The target is subunit F of a V-type ATP synthase from Spirochaetota, and the binder is a 118-residue nanobody.

Target sequence: MSNENSSISSSTILSQVAVIGDQDTVVGFKAIGFDTFILEKKEGEDPSIMANKIISILRKSYKIIYITESLYMLAENEIEQYLANKPYPILTIVPSSSSQKNIAFDSMKKLVERALGGSFF

Starting nanobody: QVQLVQSGGGLVQAGGSLRLSCAASVRVDSINFIGWYRQAPGKQRELVADISDDGDTNYADSGKGRFTISRDNAKNTVYLQMNRLKPEDTAVYYCHAFSYGDSPIDAWGQGTQVTVSS

A model of the two together, with the target as the first chain:
């Protein structure tokens, strides 16, 4: 039997959470129901175009957005200007190192587990 | 394979108006964001305006209050109405469509010149 009935409440919570990053970083979060946005830096593309793509995602109604460190740094000024004096979304940076990525993943897993009342993974 | 066909543009005196059009080969209300960038000589390409699939509009400060983006779903076309044009609006304007779902889109039109003479 699918998780569809038990996931109505969890689907609502997870629909308020998004992850922005490269394919390798976000692939593990698709299965748990986060909205994922794969943004890869294109060689030769003006950085302002990537910044605008990120801001467009921030304009959606997510409550929590996780973003990789490399993408955050590309658009830091634009992101911080957009977020000034806004309560949402809460932006959390996923670190670039493998050990810090594991810590960030564990933190997101615990957040989802608390919201869903148990282990999700 | 999304095609964006731009029209409009040209030469206009300062204070004048132009309307840019961008017709898409797919439904414009299914594109997450579609709008315009512009690039003046020696400058980087910058956002002018966009409209989301749910109808939310966003404007850069440079055109806020003078430019209006709109969408006609029946004609599959997005418009940029530019009023009270200034010489600093002179640039090549590019239509841009962006979607990140199961059918991702990252497409550019070929550009149209807008020249505003003083």
């Amino acid at each position: 039997m699918s998780n569809e009935n038990s996931s109505i409440s969890s689907s609502t919570i997870l629909s308020q959470v998004a992850v922005i990053g490269d394919q390798d970083t976000v692939v593990g979060f698709k299965a748990i129901g986060f909205d994922t946005f794969i943004l890869e830096k294109k060689e030769g593309e003006d950085p302002s175009i990537m910044a605008n793509k990120i801001i467009s995602i921030l304009r959606k109604s997510y409550k929590i957005i996780y973003i990789t460190e490399s993408l955050y740094m590309l658009a830091e000024n634009e992101i911080e200007q957009y977020l000034a004096n806004k309560p949402y979304p809460i932006l959390t940076i996923v670190p670039s190192s493998s050990s810090q990525k594991n810590i960030a993943f564990d933190s997101m897993k615990k957040l989802v587990e608390r919201a869903l009342g148990g282990s999700f993974f | 394979q999304v095609q964006l066909v731009q029209s409009g543009g040209g030469l206009v005196q300062a204070g004048g108006s132009l309307r840019l059009s961008c017709a898409a080969s797919v439904r414009v209300d299914s594109i997450n964001f579609i709008g315009w960038y512009r690039q003046a000589p020696g400058k980087q390409r910058e956002l002018v305006a966009d409209i989301s699939d749910d109808g939310d509009t966003n404007y850069a400060d440079s055109g806020k209050g003078r430019f209006t983006i709109s969408r006609d779903n029946a004609k599959n076309t997005v418009y940029l109405q530019m009023n009270r044009l200034k010489p600093e609006d002179t640039a090549v304007y590019y239509c841009h469509a962006f979607s990140y779902g199961d059918s991702p889109i990252d497409a550019w039109g070929q550009g149209t010149q807008v020249t505003v003479s003083s």

The site spans a target helix from Ser48 to Arg59, a strand from Thr36 to Leu39, and the loop residues Lys42, Glu45, Asp46 and Lys60. Numbering runs sequentially along each chain, without an antibody scheme. All structures and binding effects here are computed, and none has been tested by experiment.

Each candidate mutates the parent sequence, meaning the best nanobody so far, and only improvements are carried forward.

## Candidate 1

Q: What does alanine in place of Asp106, in CDR3, do?

A: Predicted binding is greatly reduced. The aspartate forms salt bridges with target Lys42 and Lys53, despite lying near the like charge of Glu45. Alanine can make neither bridge, and no reliable binding pose emerges.

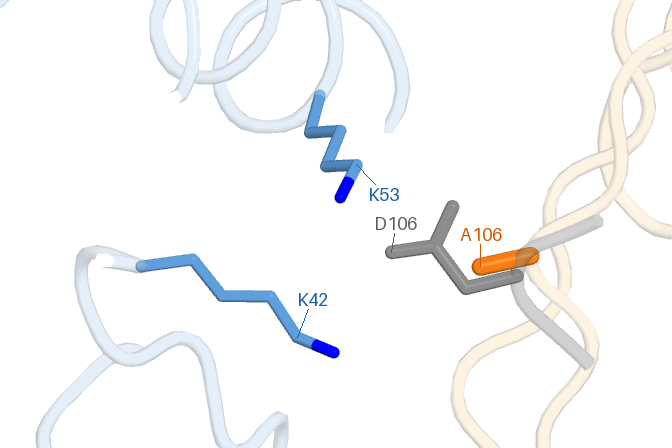
Alanine (orange) in place of Asp106 (gray), with target Lys42 and Lys53 (blue). Each close-up shows one of several predicted models, with close polar atoms joined by dashes; the text follows the consensus of the predictions, so the two can differ.

## Candidate 2

Q: How does tyrosine in place of Phe98, also in CDR3, fare?

A: It is predicted to be neutral. Either ring rests against target Leu39 and Lys53, so the added hydroxyl appears to contribute little.

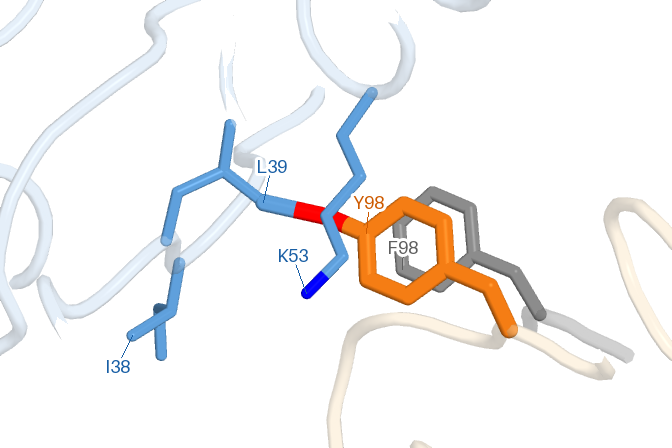
Tyrosine in place of Phe98, with target Ile38, Leu39 and Lys53.

## Candidate 3

Q: What about leucine in place of Asp106?

A: This is a far poorer predicted binder, with no convincing placement on the target. A larger hydrophobic side chain apparently cannot stand in for the charge that pairs with the target's two lysines.

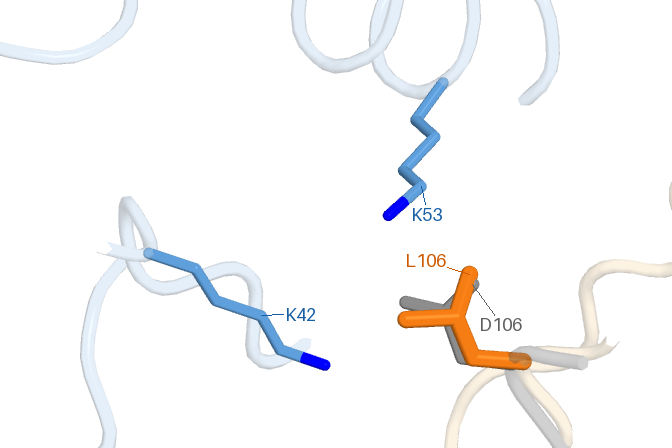
Leucine in place of Asp106, with target Lys42 and Lys53.

## Candidate 4

Q: What follows from glutamate in place of Tyr100, in CDR3?

A: Predicted binding is essentially unchanged. Tyrosine lies against target Phe37, while glutamate touches both Phe37 and Ile38. In this parent sequence, contact with the strand does not seem to require a ring.

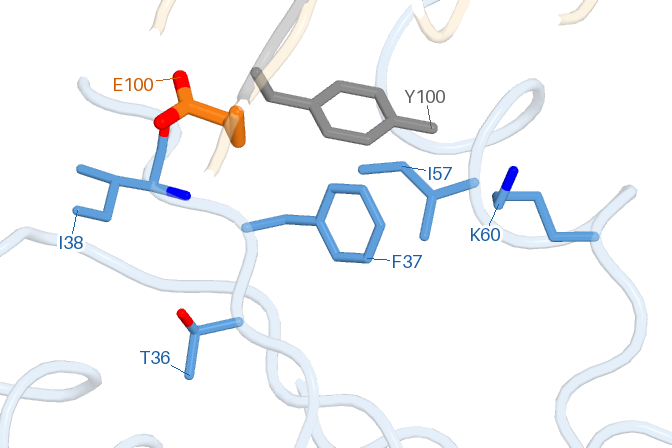
Glutamate in place of Tyr100, with target Phe37 and Ile38.

## Candidate 5

Q: And glutamate in place of Phe98?

A: The mutation is predicted to be strongly deleterious. The ring that covers target Leu39 and Lys53 is gone, and the complex cannot be modelled with confidence. Despite the nearby lysine, this spot probably prefers nonpolar contact, which lysine's long carbon chain can also offer.

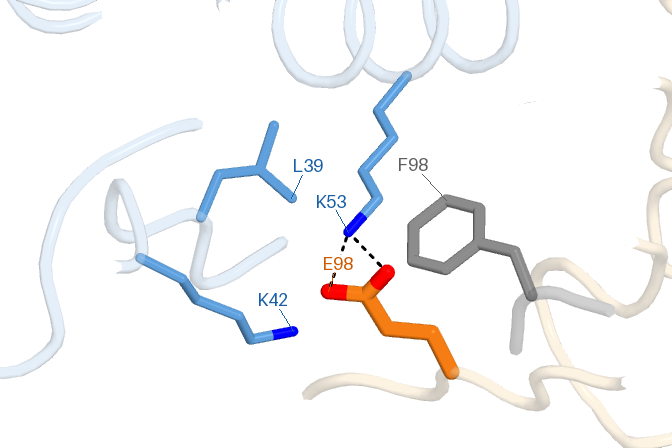
Glutamate in place of Phe98, with target Leu39, Lys42 and Lys53.

## Candidate 6

Q: What happens with valine in place of Phe33, in CDR1?

A: Predicted binding is improved, and Val33 enters the parent sequence. Phenylalanine presses on target Ser56, which valine only grazes, while binder Tyr100 gains contact with target Ile57. The smaller side chain may let CDR3 settle against the helix.

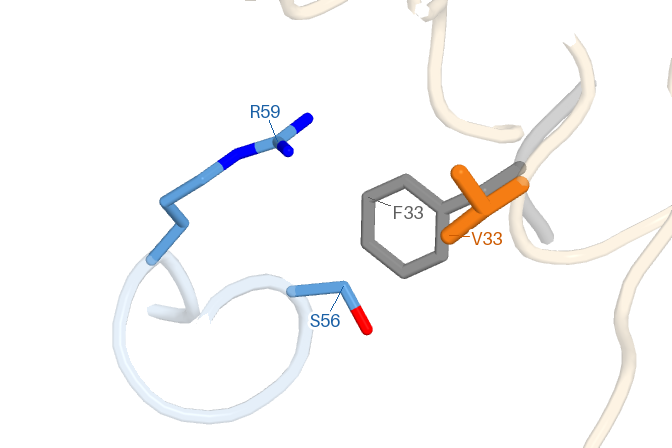
Valine in place of Phe33, with target Ser56 and Arg59.

## Candidate 7

Q: How does threonine in place of Asn58, in CDR2, compare?

A: It makes a much poorer predicted binder. Asparagine rests against target Arg59. Threonine hydrogen-bonds to that arginine, but binder Asp50 and Asp56 both lose their salt bridges to it. The new bond probably cannot repay those losses.

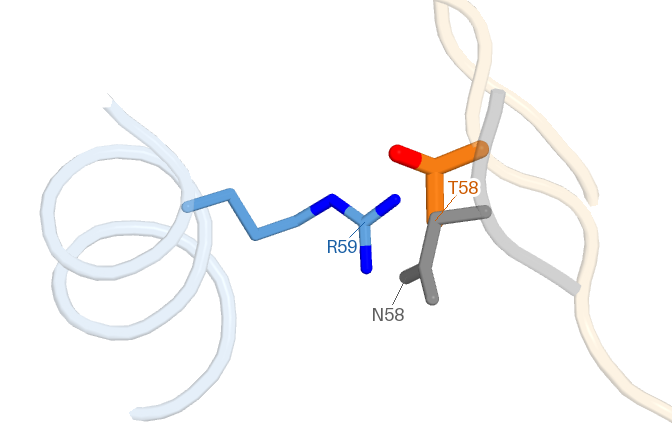
Threonine in place of Asn58, with target Arg59.

## Candidate 8

Q: What is the effect of histidine in place of Tyr100?

A: Predicted binding is reduced. Tyrosine now reaches target Phe37, Ile57 and Lys60, whereas the smaller, more polar histidine keeps only Phe37. Binder Val33 gains packing with target Ser56, and binder Asp56 a backbone hydrogen bond to target Arg59, apparently without compensating.

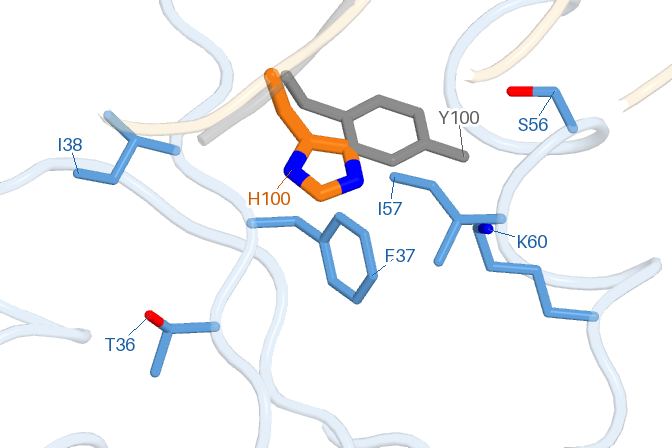
Histidine in place of Tyr100, with target Phe37, Ile57 and Lys60.

## Candidate 9

Q: What does leucine in place of Ser52, in CDR2, do?

A: It is predicted to be beneficial, so Leu52 joins Val33 in the parent sequence. Serine scarcely reaches target Arg59, but leucine lies against it, and binder Asp56 gains a backbone hydrogen bond to the same residue. Nonpolar packing may steady the arginine among its polar partners.

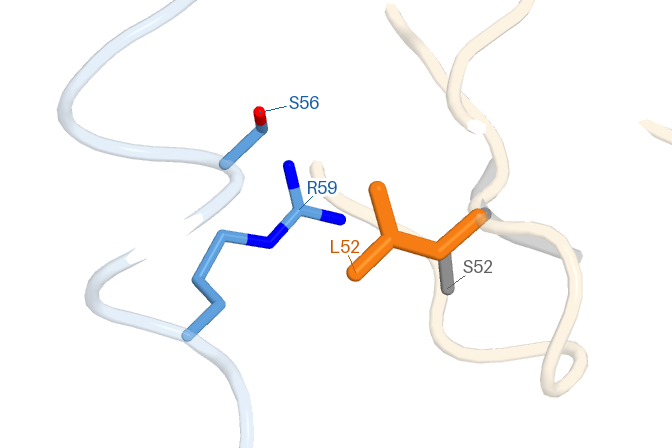
Leucine in place of Ser52, with target Ser56 and Arg59.

## Candidate 10

Q: What about phenylalanine in place of Tyr100?

A: Predicted binding is about the same. The ring keeps target Phe37 and Ile57 and adds Leu39, suggesting that the hydroxyl is dispensable here. Elsewhere, binder Gln44 gains contact with target Asp46, while binder Asp102 loses a salt bridge to target Lys30 and binder Asp106 loses packing with target Lys42.

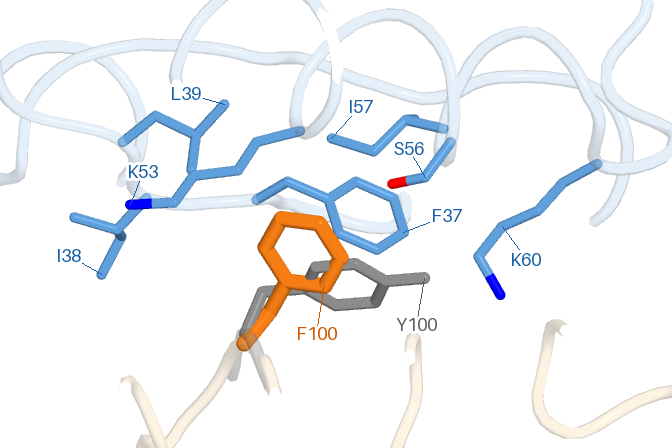
Phenylalanine in place of Tyr100, with target Phe37, Leu39 and Ile57.

## Candidate 11

Q: And arginine in place of Tyr100?

A: The result is a poorer predicted binder. Arginine keeps target Phe37 and forms a salt bridge with Asp35, but gives up Ile57. Binder Tyr37 also loses contact with target Ile49. The lost hydrophobic packing plausibly outweighs the new charge pair.

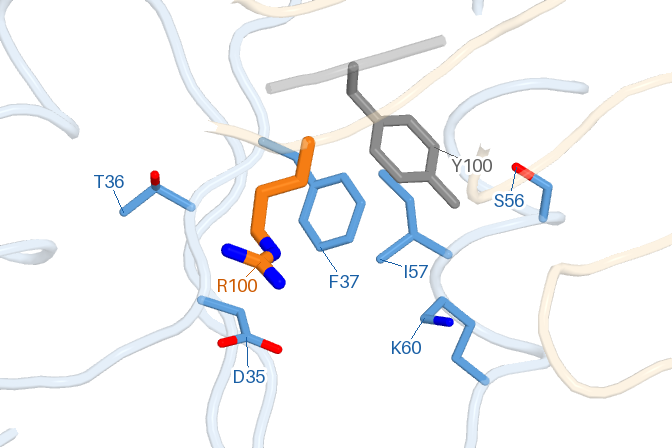
Arginine in place of Tyr100, with target Asp35, Phe37 and Ile57.

## Candidate 12

Q: How does glutamate in place of Leu52 fare?

A: It is predicted to be deleterious. Packing against target Arg59 gives way to a salt bridge, and binder Asn58 gains a hydrogen bond to it. However, binder Asp56 loses both its salt bridge and its backbone hydrogen bond there, so the acids may be competing for one arginine.

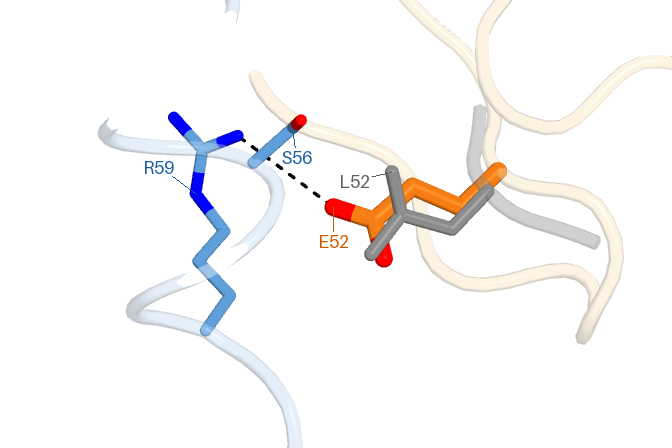
Glutamate in place of Leu52, with target Ser56 and Arg59.

## Candidate 13

Q: What happens with aspartate in place of Asn58?

A: Predicted binding is effectively unchanged. Contact with target Arg59 becomes marginal, and binder Asp56 loses its backbone hydrogen bond to it. Aspartate resembles asparagine in shape and, unlike threonine, leaves the salt bridges intact, which may explain the tolerance.

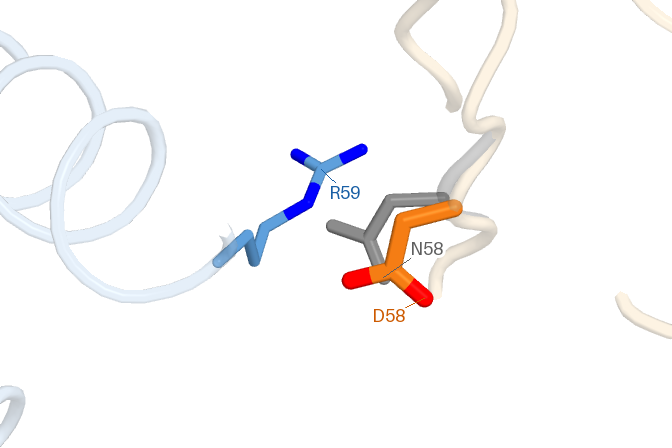
Aspartate in place of Asn58, with target Arg59.

## Candidate 14

Q: What follows from phenylalanine in place of Asp50, in CDR2?

A: Predicted binding is sharply reduced. The salt bridge to target Arg59 is exchanged for packing against Ser56 and Arg59. Binder Thr57 and Asn58 gain hydrogen bonds to the arginine as Asp56 loses one, but none of this seems to replace the charge at position 50.

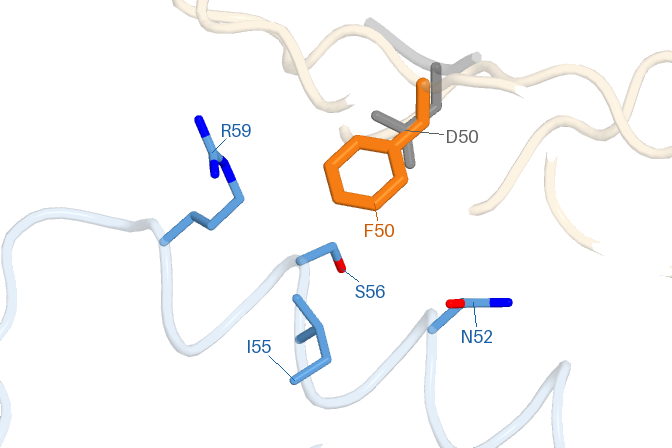
Phenylalanine in place of Asp50, with target Ser56 and Arg59.

## Candidate 15

Q: How does proline in place of Phe98 compare?

A: This is a better predicted binder and becomes the parent sequence. Proline keeps contact with target Lys53 but releases Leu39. Binder Tyr100 gains a backbone-to-backbone hydrogen bond with target Ile38 and a hydrogen bond to the backbone of Lys53, and binder Asn32 gains one to target Lys60.

Proline restricts the backbone and may shape CDR3 to meet the strand. That seems worth the salt bridges lost from binder Asp102 to target Lys30 and from binder Asp106 to target Lys42.

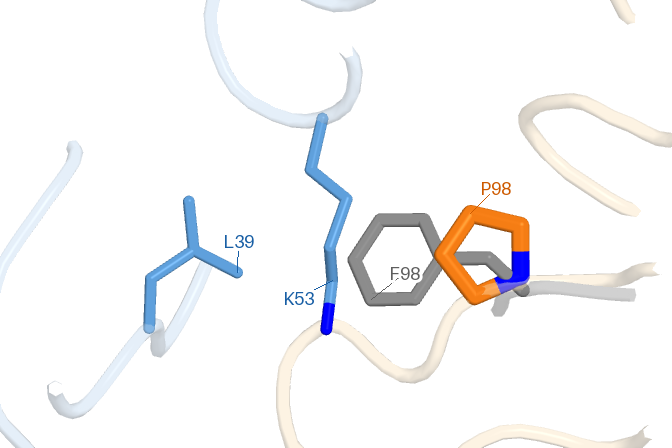
Proline in place of Phe98, with target Leu39 and Lys53.

## Candidate 16

Q: What is the effect of arginine in place of Asp106?

A: It is predicted to be severely deleterious, leaving no dependable pose. The aspartate still pairs with target Lys53. Arginine might suit the target's nearby Glu45, but it removes that bridge and probably repels the lysine.

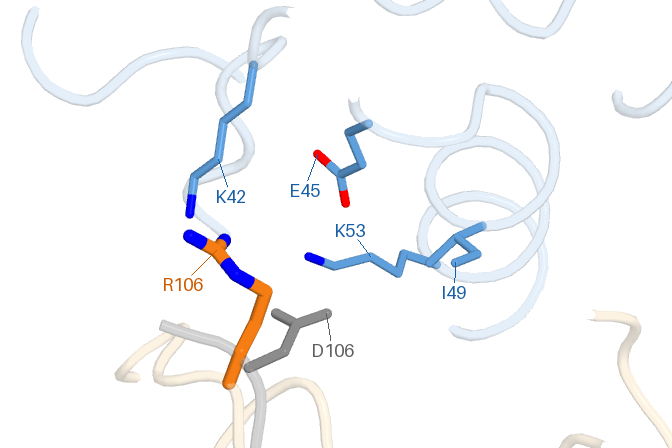
Arginine in place of Asp106, laid onto the parent's pose, with target Lys42, Glu45 and Lys53.

## What the target wants

The best design carries valine in place of Phe33, leucine in place of Ser52 and proline in place of Phe98. Its predicted binding is greatly improved over the start, and its interface is modelled with confidence.

Final nanobody: QVQLVQSGGGLVQAGGSLRLSCAASVRVDSINVIGWYRQAPGKQRELVADILDDGDTNYADSGKGRFTISRDNAKNTVYLQMNRLKPEDTAVYYCHAPSYGDSPIDAWGQGTQVTVSS

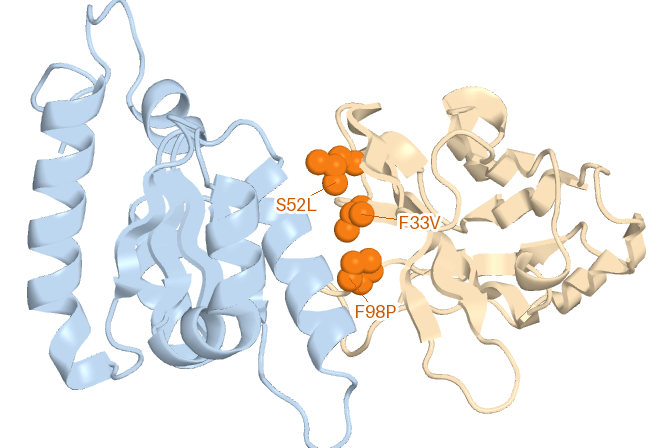
The final complex, with the target pale blue, the binder pale orange and the mutated side chains as orange spheres.

The predictions favor acidic binder residues facing the target's basic ones: Asp106 for Lys53, and Asp50 and Asp56 for Arg59. Around that arginine, they favor leucine at binder position 52 and asparagine or aspartate at 58.

They also favor compact valine at 33, proline at 98, and tyrosine at 100 to span the target's strand and helix. Phenylalanine and glutamate are tolerated at 100 in earlier parents, but neither is tried alongside Pro98. Binder Tyr37 and Trp108 cover target Ile49, and binder Asn32 and Asp53 engage target Lys60, though no mutation tests these contacts.

The predictions argue against removing the acid at 50 or 106, and against glutamate at 52 or 98, threonine at 58, and histidine or arginine at 100. A new salt bridge or hydrogen bond has to be weighed against the contacts it displaces.